# Side-chain swaps in a minibinder against a Bacillus PemK/MazF toxin

The target is a PemK/MazF family toxin from a Bacillus type II toxin-antitoxin system.

Target sequence: MKDEEINREIASEVRNADQGDFFFAKSRAHNGKISKRPVFIVGKNGYSNDADVIVCNCTSNTDRISSYDVPIEGMIKKTVVRTNKLHTISRNSLLFRIEVDLPTETLDQIFMLCMDAVSPK

Starting binder: MIVLIAQKLRERGFEPSLKILKVLASLFFYVAPSAEAARFTVKAGDKEATFRIENPDPSDEKGPRKLTATLKDKDGEEWTMTAKAD

Predicted structure:
Amino acid sequence: MKDEEINREIASEVRNADQGDFFFAKSRAHNGKISKRPVFIVGKNGYSNDADVIVCNCTSNTDRISSYDVPIEGMIKKTVVRTNKLHTISRNSLLFRIEVDLPTETLDQIFMLCMDAVSPK
Amino acid sequence: MIVLIAQKLRERGFEPSLKILKVLASLFFYVAPSAEAARFTVKAGDKEATFRIENPDPSDEKGPRKLTATLKDKDGEEWTMTAKAD
């Protein structure tokens, strides 16, 4: 694959990123450093090519497990989706799409826990 | 990073798919803060590539990571690539 084709395909993936997709993305850590981690796009686009996306963080760090953590298969490391770590990032922070094929039950659990995490006590 | 990996693989006679390139980049990004090595193997026809990401200086946890790719044709030829992780 030529370099230009690679860049065009990635740009297309970022442009078309939508609810249900996994991406590697840039994020600013607590110490101010930029890190790269998987995110799950949980939010719907308000319009085509929305400049921002609503995501959950994913992590391979299982030192602390919460009731909002959903394990997923298909990543190169053991990974959980942290459904209560919701935030908005720029679409330009997305790096490339990750092919992950989740069972319907797992997707339902992720969305259910995201809704629960923001529901009134 | 993806284009750099693609260039290095082409220099060794591999024509990698975007899927393979994404797996390599994911290994570098997802494993990079860890001192532990990650290893995986990809086959393309009669060619095989083994990739490893490791911290070459364990005392420097934030230092650059080393990506080692071993390209195996019928003769088992090997090459190495180093990339810096943030």
């Amino acid at each position: 694959m030529k370099d230009e084709e690679i860049n065009r395909e990635i740009a297309s993936e970022v442009r078309n990123a939508d609810q249900g997709d996994f991406f590697f993305a840039k994020s600013r850590a607590h110490n101010g450093k930029i890190s790269k981690r998987p995110v799950f796009i949980v939010g719907k686009n308000g319009y085509s090519n929305d400049a921002d996306v609503i995501v959950c963080n994913c992590t391979s760090n299982t030192d602390r497990i919460s009731s909002y953590d959903v394990p997923i298969e298909g990543m190169i490391k053991k990974t959980v989706v942290r459904t209560n770590k919701l935030h908005t990032i720029s679409r330009n922070s997305l790096l490339f799409r990750i092919e992950v094929d989740l069972p319907t039950e797992t997707l339902d659990q992720i969305f259910m826990l995201c809704m629960d995490a923001v529901s009134p006590k | 990073m993806i284009v750099l990996i693609a260039q290095k693989l082409r220099e060794r006679g591999f024509e990698p798919s975007l899927k393979i390139l994404k797996v390599l980049a994911s290994l570098f990004f997802y494993v990079a803060p860890s001192a532990e090595a990650a290893r995986f193997t990809v086959k393309a026809g009669d060619k095989e590539a083994t990739f490893r990401i490791e911290n070459p200086d364990p005392s420097d946890e934030k230092g650059p990571r080393k990506l080692t790719a071993t390209l195996k044709d019928k003769d088992g030829e090997e090459w190495t690539m180093t990339a810096k992780a943030d």

Every structure and change in binding described here is computed, not measured.

## Mutant 1: K22H/S26W

Both swaps fall in the binder's second helix. K22 forms a salt bridge with target E13, rests against target F96 and hydrogen-bonds to the backbone of target R97. Binder S26 sits against target F24 and I76.

This mutant is predicted to bind more weakly than the starting design, which remains the running best. No reliable pose emerges. Histidine probably lacks lysine's reach and charge, and tryptophan may be too large for the serine's space.

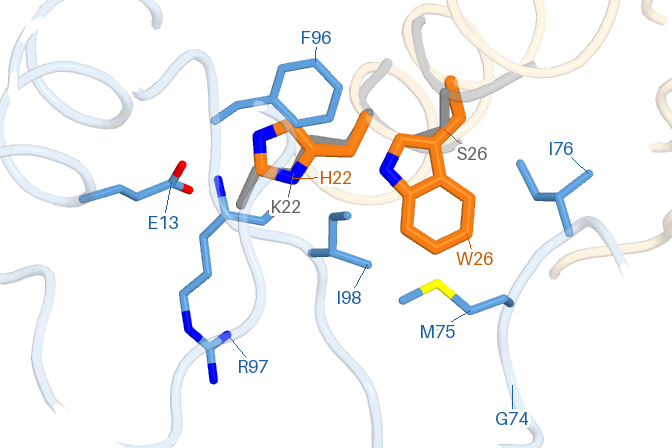
K22H and S26W, with old side chains in gray, new ones in orange, and target residues including E13, I76 and F96 in blue. Throughout, dashed lines are the polar contacts of just the one model drawn; the description keeps to bonds found in a majority of the models.

## Mutant 2: K22T/L27F

Threonine replaces the lysine that pairs with target E13. Farther along the helix, L27, which touches target I76, becomes phenylalanine.

Against the running best, this mutant ranks far lower for predicted binding. Its placement is uncertain, but a short, neutral threonine cannot form the salt bridge, and its branching may also destabilize the helix.

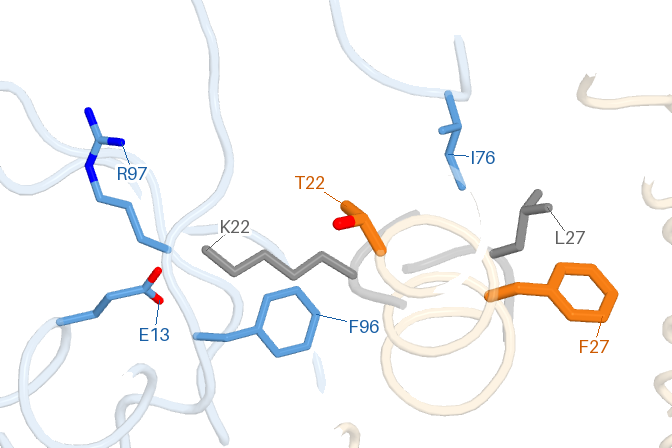
K22T and L27F, overlaid on the earlier design's pose, with target E13, I76, F96 and R97.

## Mutant 3: K22Q/F29Y

Binder K22 trades the charge it offers target E13 for an amide. F29, which lies against target F24, K36 and F96 from the same helix, gains a hydroxyl.

The sequence containing K22Q/F29Y is expected to bind more loosely. Its contacts cannot be assigned with confidence. Glutamine can still donate hydrogen bonds, so the missing charge is a plausible cause, though the two swaps cannot be separated.

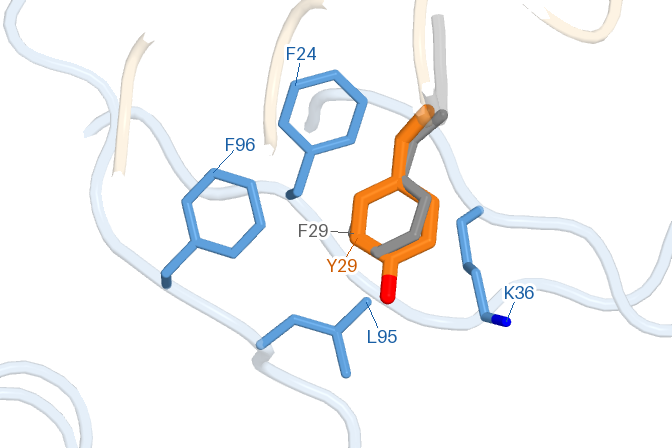
F29Y beside target F24, K36, L95 and F96.

## Mutant 4: K22I/S26L/L27M

Hydrophobic residues replace binder K22, the partner of target E13, and binder S26, next to target F24 and I76. Binder L27, also against target I76, becomes methionine.

These swaps are predicted to be strongly detrimental to binding, and no dependable complex results. Added hydrophobic surface seems a poor substitute for the lysine's polar bonds.

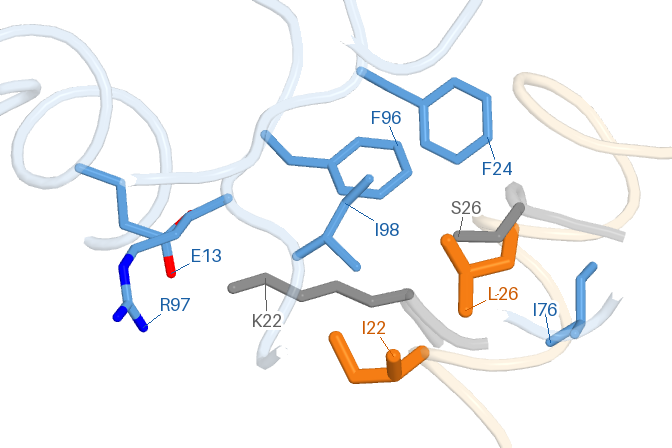
K22I and S26L, superimposed on the earlier design's pose, near target E13, F24, I76 and F96.

## Mutant 5: A6T/Y30N

A6, in the binder's first helix, only grazes target I6. Y30, in the second, nestles among target F24, P38, S60, I76 and K77, with hydrogen bonds to the target's S60 backbone and T79.

Predicted binding with A6T/Y30N worsens, so the starting design stays. The new geometry is unresolved, but asparagine is probably too short and polar to fill the ring's place.

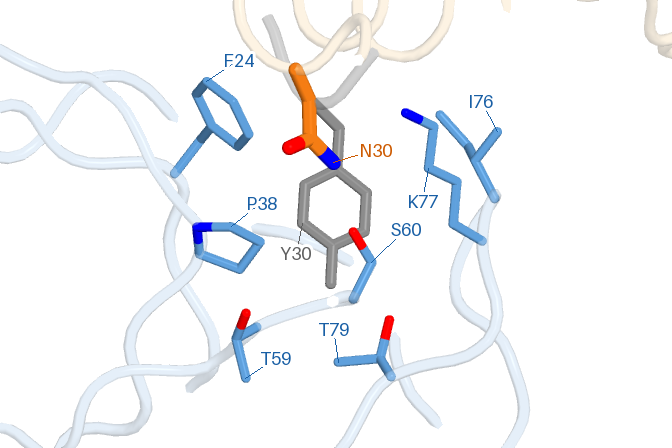
Y30N among target F24, P38, S60, I76, K77 and T79.

## Mutant 6: L21Y/P56E

L21, in the binder's second helix, touches target I6. P56 lies in a binder loop with no lasting target contact.

This mutant is predicted to bind more strongly and becomes the running best, carrying both swaps forward. Y21 reaches target I6 and I10, while E56 makes no steady contact. Elsewhere, binder P16 gains a backbone hydrogen bond to target M1, binder S34 bonds to target K77, and binder L18 meets target I10, while binder I2 and V3 lose some packing. The larger ring may cover the target helix's hydrophobic face better.

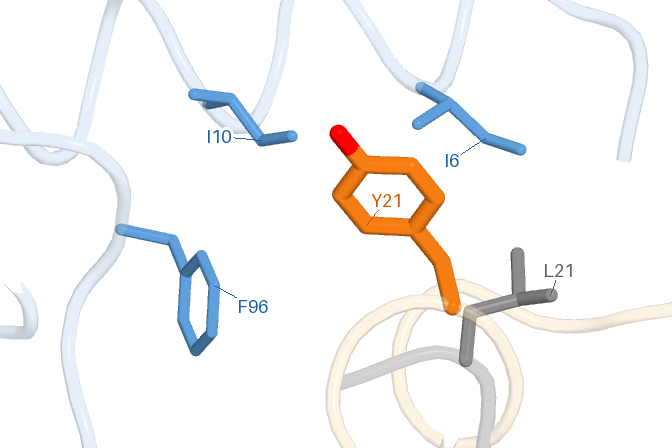
L21Y with target I6, I10 and F96.

## Mutant 7: R10A/Y21M/E36Q

In the running best, R10 of the first helix hydrogen-bonds to the backbone of target M1. Binder Y21 covers target I6 and I10, and binder loop residue E36 forms a salt bridge with target K77.

Compared with that design, this mutant ranks far lower in computed binding. With no trustworthy pose, the cause is unclear, although removing two charged contacts and a ring could weaken several sites at once.

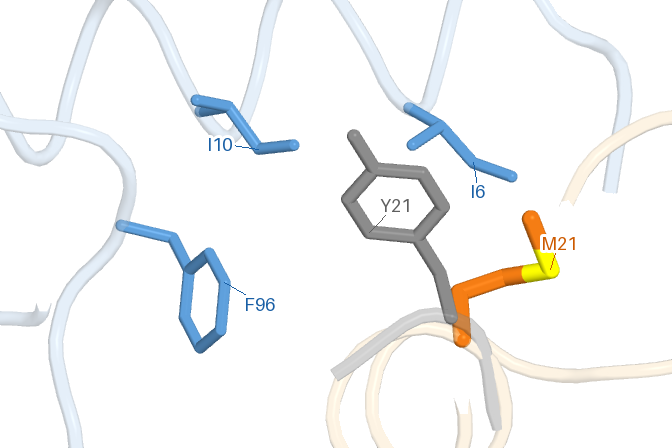
Y21M near target I6, I10 and F96.

## Mutant 8: S17A/Y21A/F40P

Binder loop residue S17 brushes target M1, and binder Y21 spans target I6 and I10. F40, in the binder's first strand, rests on target I76.

This sequence is modelled as binding much more loosely. A21 hardly reaches target I6, A17 only skims target M1 and I6, and P40 still meets target I76. Binder F29 and Y30 gain packing, but binder R10, E15 and P16 lose their hydrogen bonds to target M1. Removing the ring may loosen that end of the interface, and proline may distort the strand.

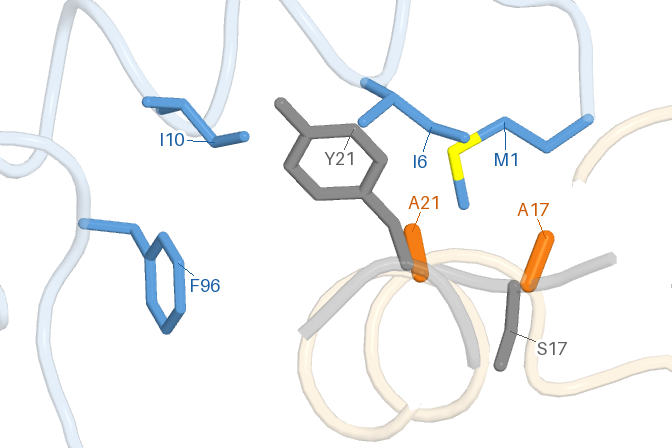
Y21A and S17A with target M1, I6, I10 and F96.

## Mutant 9: Y21L/V23T

Binder Y21, against target I6 and I10, returns to leucine. V23, on the same binder helix, has no stable target contact.

The pair is predicted to be detrimental to binding. L21 touches only target I6, and T23 grazes target I76. Binder I2 and V3 recover their packing, while binder P16 and S34 lose their hydrogen bonds. Since binder E56 is still present, this suggests that tyrosine drives the earlier gain, though V23T clouds the comparison.

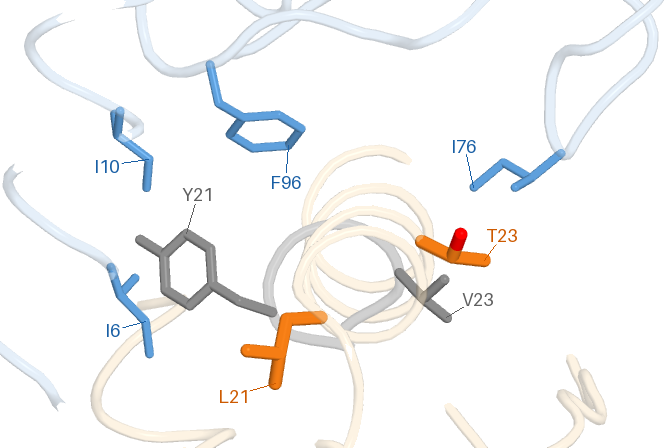
Y21L and V23T alongside target I6, I10, I76 and F96.

## Mutant 10: F29Y/Y30L

In the running best, F29 leans on target K36. Its neighbor Y30 contacts target F24, P38, S60 and K77 and hydrogen-bonds to target S60 and T79.

Computed binding with F29Y/Y30L worsens sharply, and no convincing pose is found. Leucine has neither ring nor hydroxyl, so hydrophobicity alone may be insufficient at binder position 30.

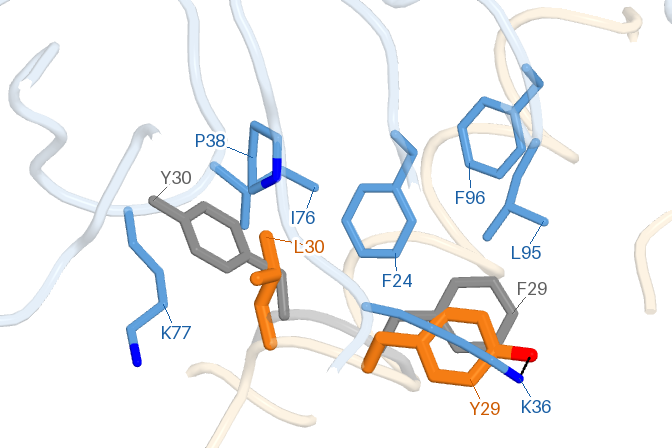
Y30L and F29Y amid target F24, K36, P38, K77 and F96.

## Mutant 11: F29Y/T41I

Binder F29, against target K36, again becomes tyrosine, this time with binder K22 and Y30 intact. T41, in the binder's first strand, makes no persistent target contact.

This mutant is expected to bind more weakly than the running best. Y29 still touches only target K36, and I41 gains no contact, so the interface does not explain the drop.

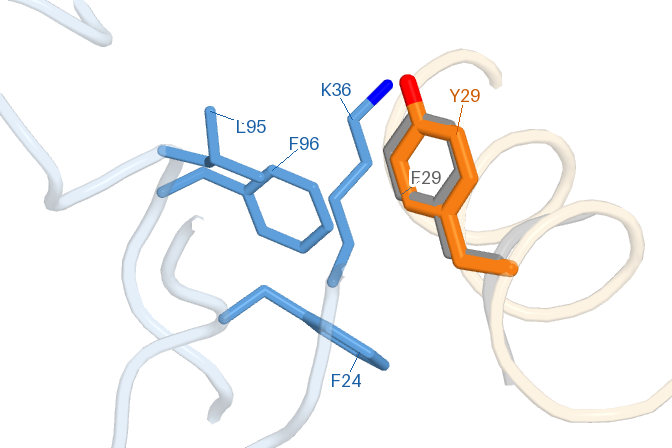
F29Y with target F24, K36, L95 and F96.

## Mutant 12: Y21L/S34G/E36D

Binder Y21 lies across target I6 and I10. Binder loop residues S34 and E36 hold target K77 by a hydrogen bond and a salt bridge, respectively.

Set against the running best, this mutant ranks lower for predicted binding. L21 keeps only target I6, and neither G34 nor D36 engages the target. The first helix regains some packing, but binder E15 and P16 release target M1. Shorter side chains probably fall short at both sites.

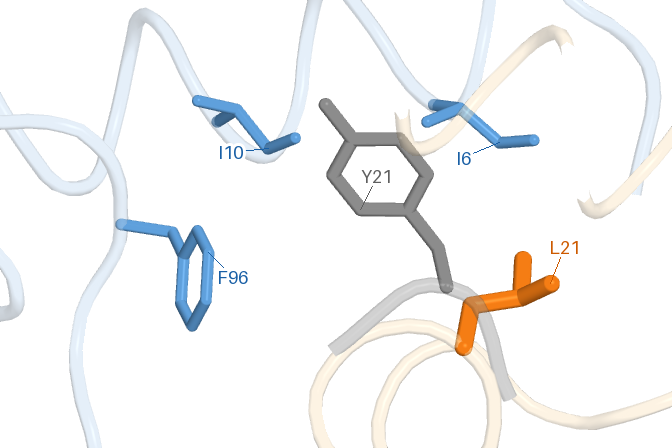
Y21L next to target I6, I10 and F96.

## Mutant 13: P16Y/S26Q/E36Y

Binder loop residue P16 shares a backbone hydrogen bond with target M1. Binder S26 touches target F24 and I76, and binder E36 pairs with target K77.

The sequence carrying these swaps is predicted to bind more loosely. Q26 extends its contacts to target F96 and I98, but Y16 and Y36 find no steady partner, and binder E15 loses its bond to target M1. The lost polar bonds may outweigh the extra packing.

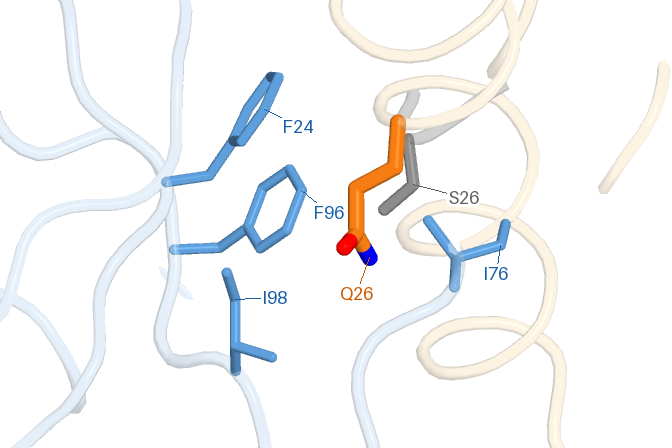
S26Q with target F24, I76, F96 and I98.

## Mutant 14: S17Y/K22R/E36W

Large aromatics replace binder S17, at the edge of target M1, and binder E36, paired with target K77. Arginine replaces the lysine that engages target E13, F96 and R97.

Applied to the running best, these swaps are predicted to harm binding severely. The pose is too uncertain to read. Arginine keeps the charge but may fit poorly, and either aromatic could also be responsible.

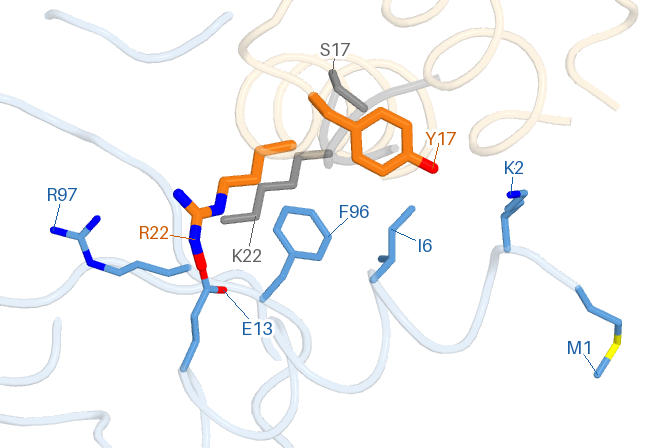
K22R and S17Y near target M1, I6, E13, F96 and R97.

## Mutant 15: F29Y/D57E/E77Q

Binder F29 rests on target K36. Neither D57, in a binder loop, nor E77, in the binder's fourth strand, has a steady target contact.

Predicted binding with F29Y/D57E/E77Q improves greatly, and all three swaps enter the running best. Y29 contacts target F24, K36, L95 and F96, and E57 forms a salt bridge with target K36. Binder Q77 remains unengaged. Binder I2 and V3 regain packing, while binder P16, S26 and Y30 give up target M1, I76 and P38, respectively.

Glutamate's extra methylene plausibly brings its charge within reach of the lysine. Every other mutant containing F29Y fares worse, so any benefit from that tyrosine probably depends on the accompanying swaps.

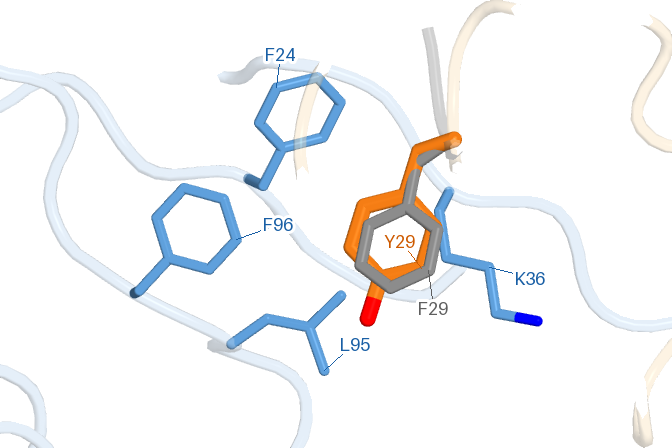
F29Y among target F24, K36, L95 and F96.

## Mutant 16: V23I/S26Y/L27F

Three residues in the binder's second helix grow larger. V23 lightly touches target I76, S26 sits against target F24, and L27 rests on target I76.

This mutant is predicted to bind far more weakly than the running best and is dropped. No reliable pose is available, but crowding around target F24 and I76 is a reasonable guess.

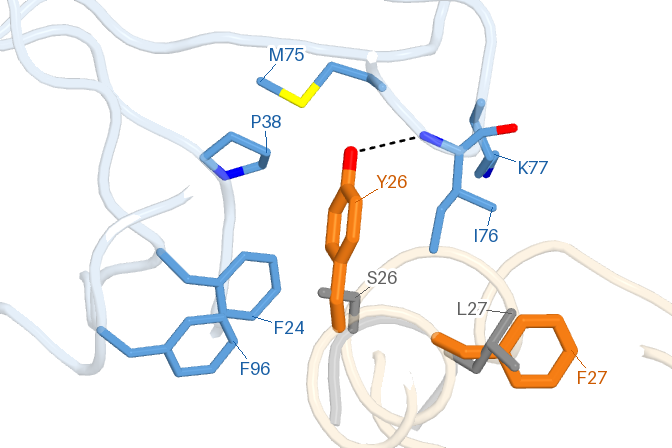
S26Y and L27F with target F24, P38, I76, K77 and F96.

## The final design: L21Y/F29Y/P56E/D57E/E77Q

The overall best is mutant 15, which includes the swaps of mutant 6. Its interface is modelled with confidence, and its predicted binding is far stronger than the starting design's.

Final binder: MIVLIAQKLRERGFEPSLKIYKVLASLFYYVAPSAEAARFTVKAGDKEATFRIENEEPSDEKGPRKLTATLKDKDGQEWTMTAKAD

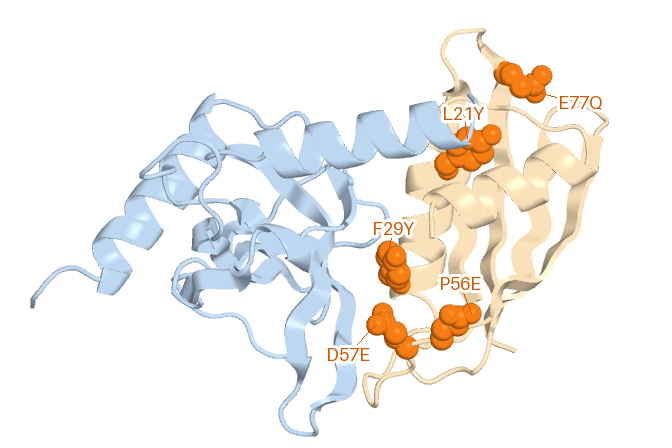
The final complex, with the target in pale blue, the binder in pale orange, and side chains that differ from the start as orange spheres.

## What this target wants from a binder

The predictions favor a helix that covers target I6, I10, F24, I76 and F96 and carries three particular side chains. Binder position 21 does best with a tyrosine against the target helix, position 22 with a lysine reaching target E13 and the R97 backbone, and position 30 with a tyrosine beside target F24, I76 and K77. Every mutant replacing one of these loses predicted binding, although each also carries other swaps.

Around that core, the predictions favor tyrosine at binder position 29 together with glutamate at 57, both meeting target K36. They also favor keeping binder R10 and E15, which hydrogen-bond to the backbone of target M1.

The changes they disfavor, again seen only in combination, are bulkier residues at binder position 26, phenylalanine or methionine at 27, proline in the first strand, and swaps that remove polar contacts with target K77.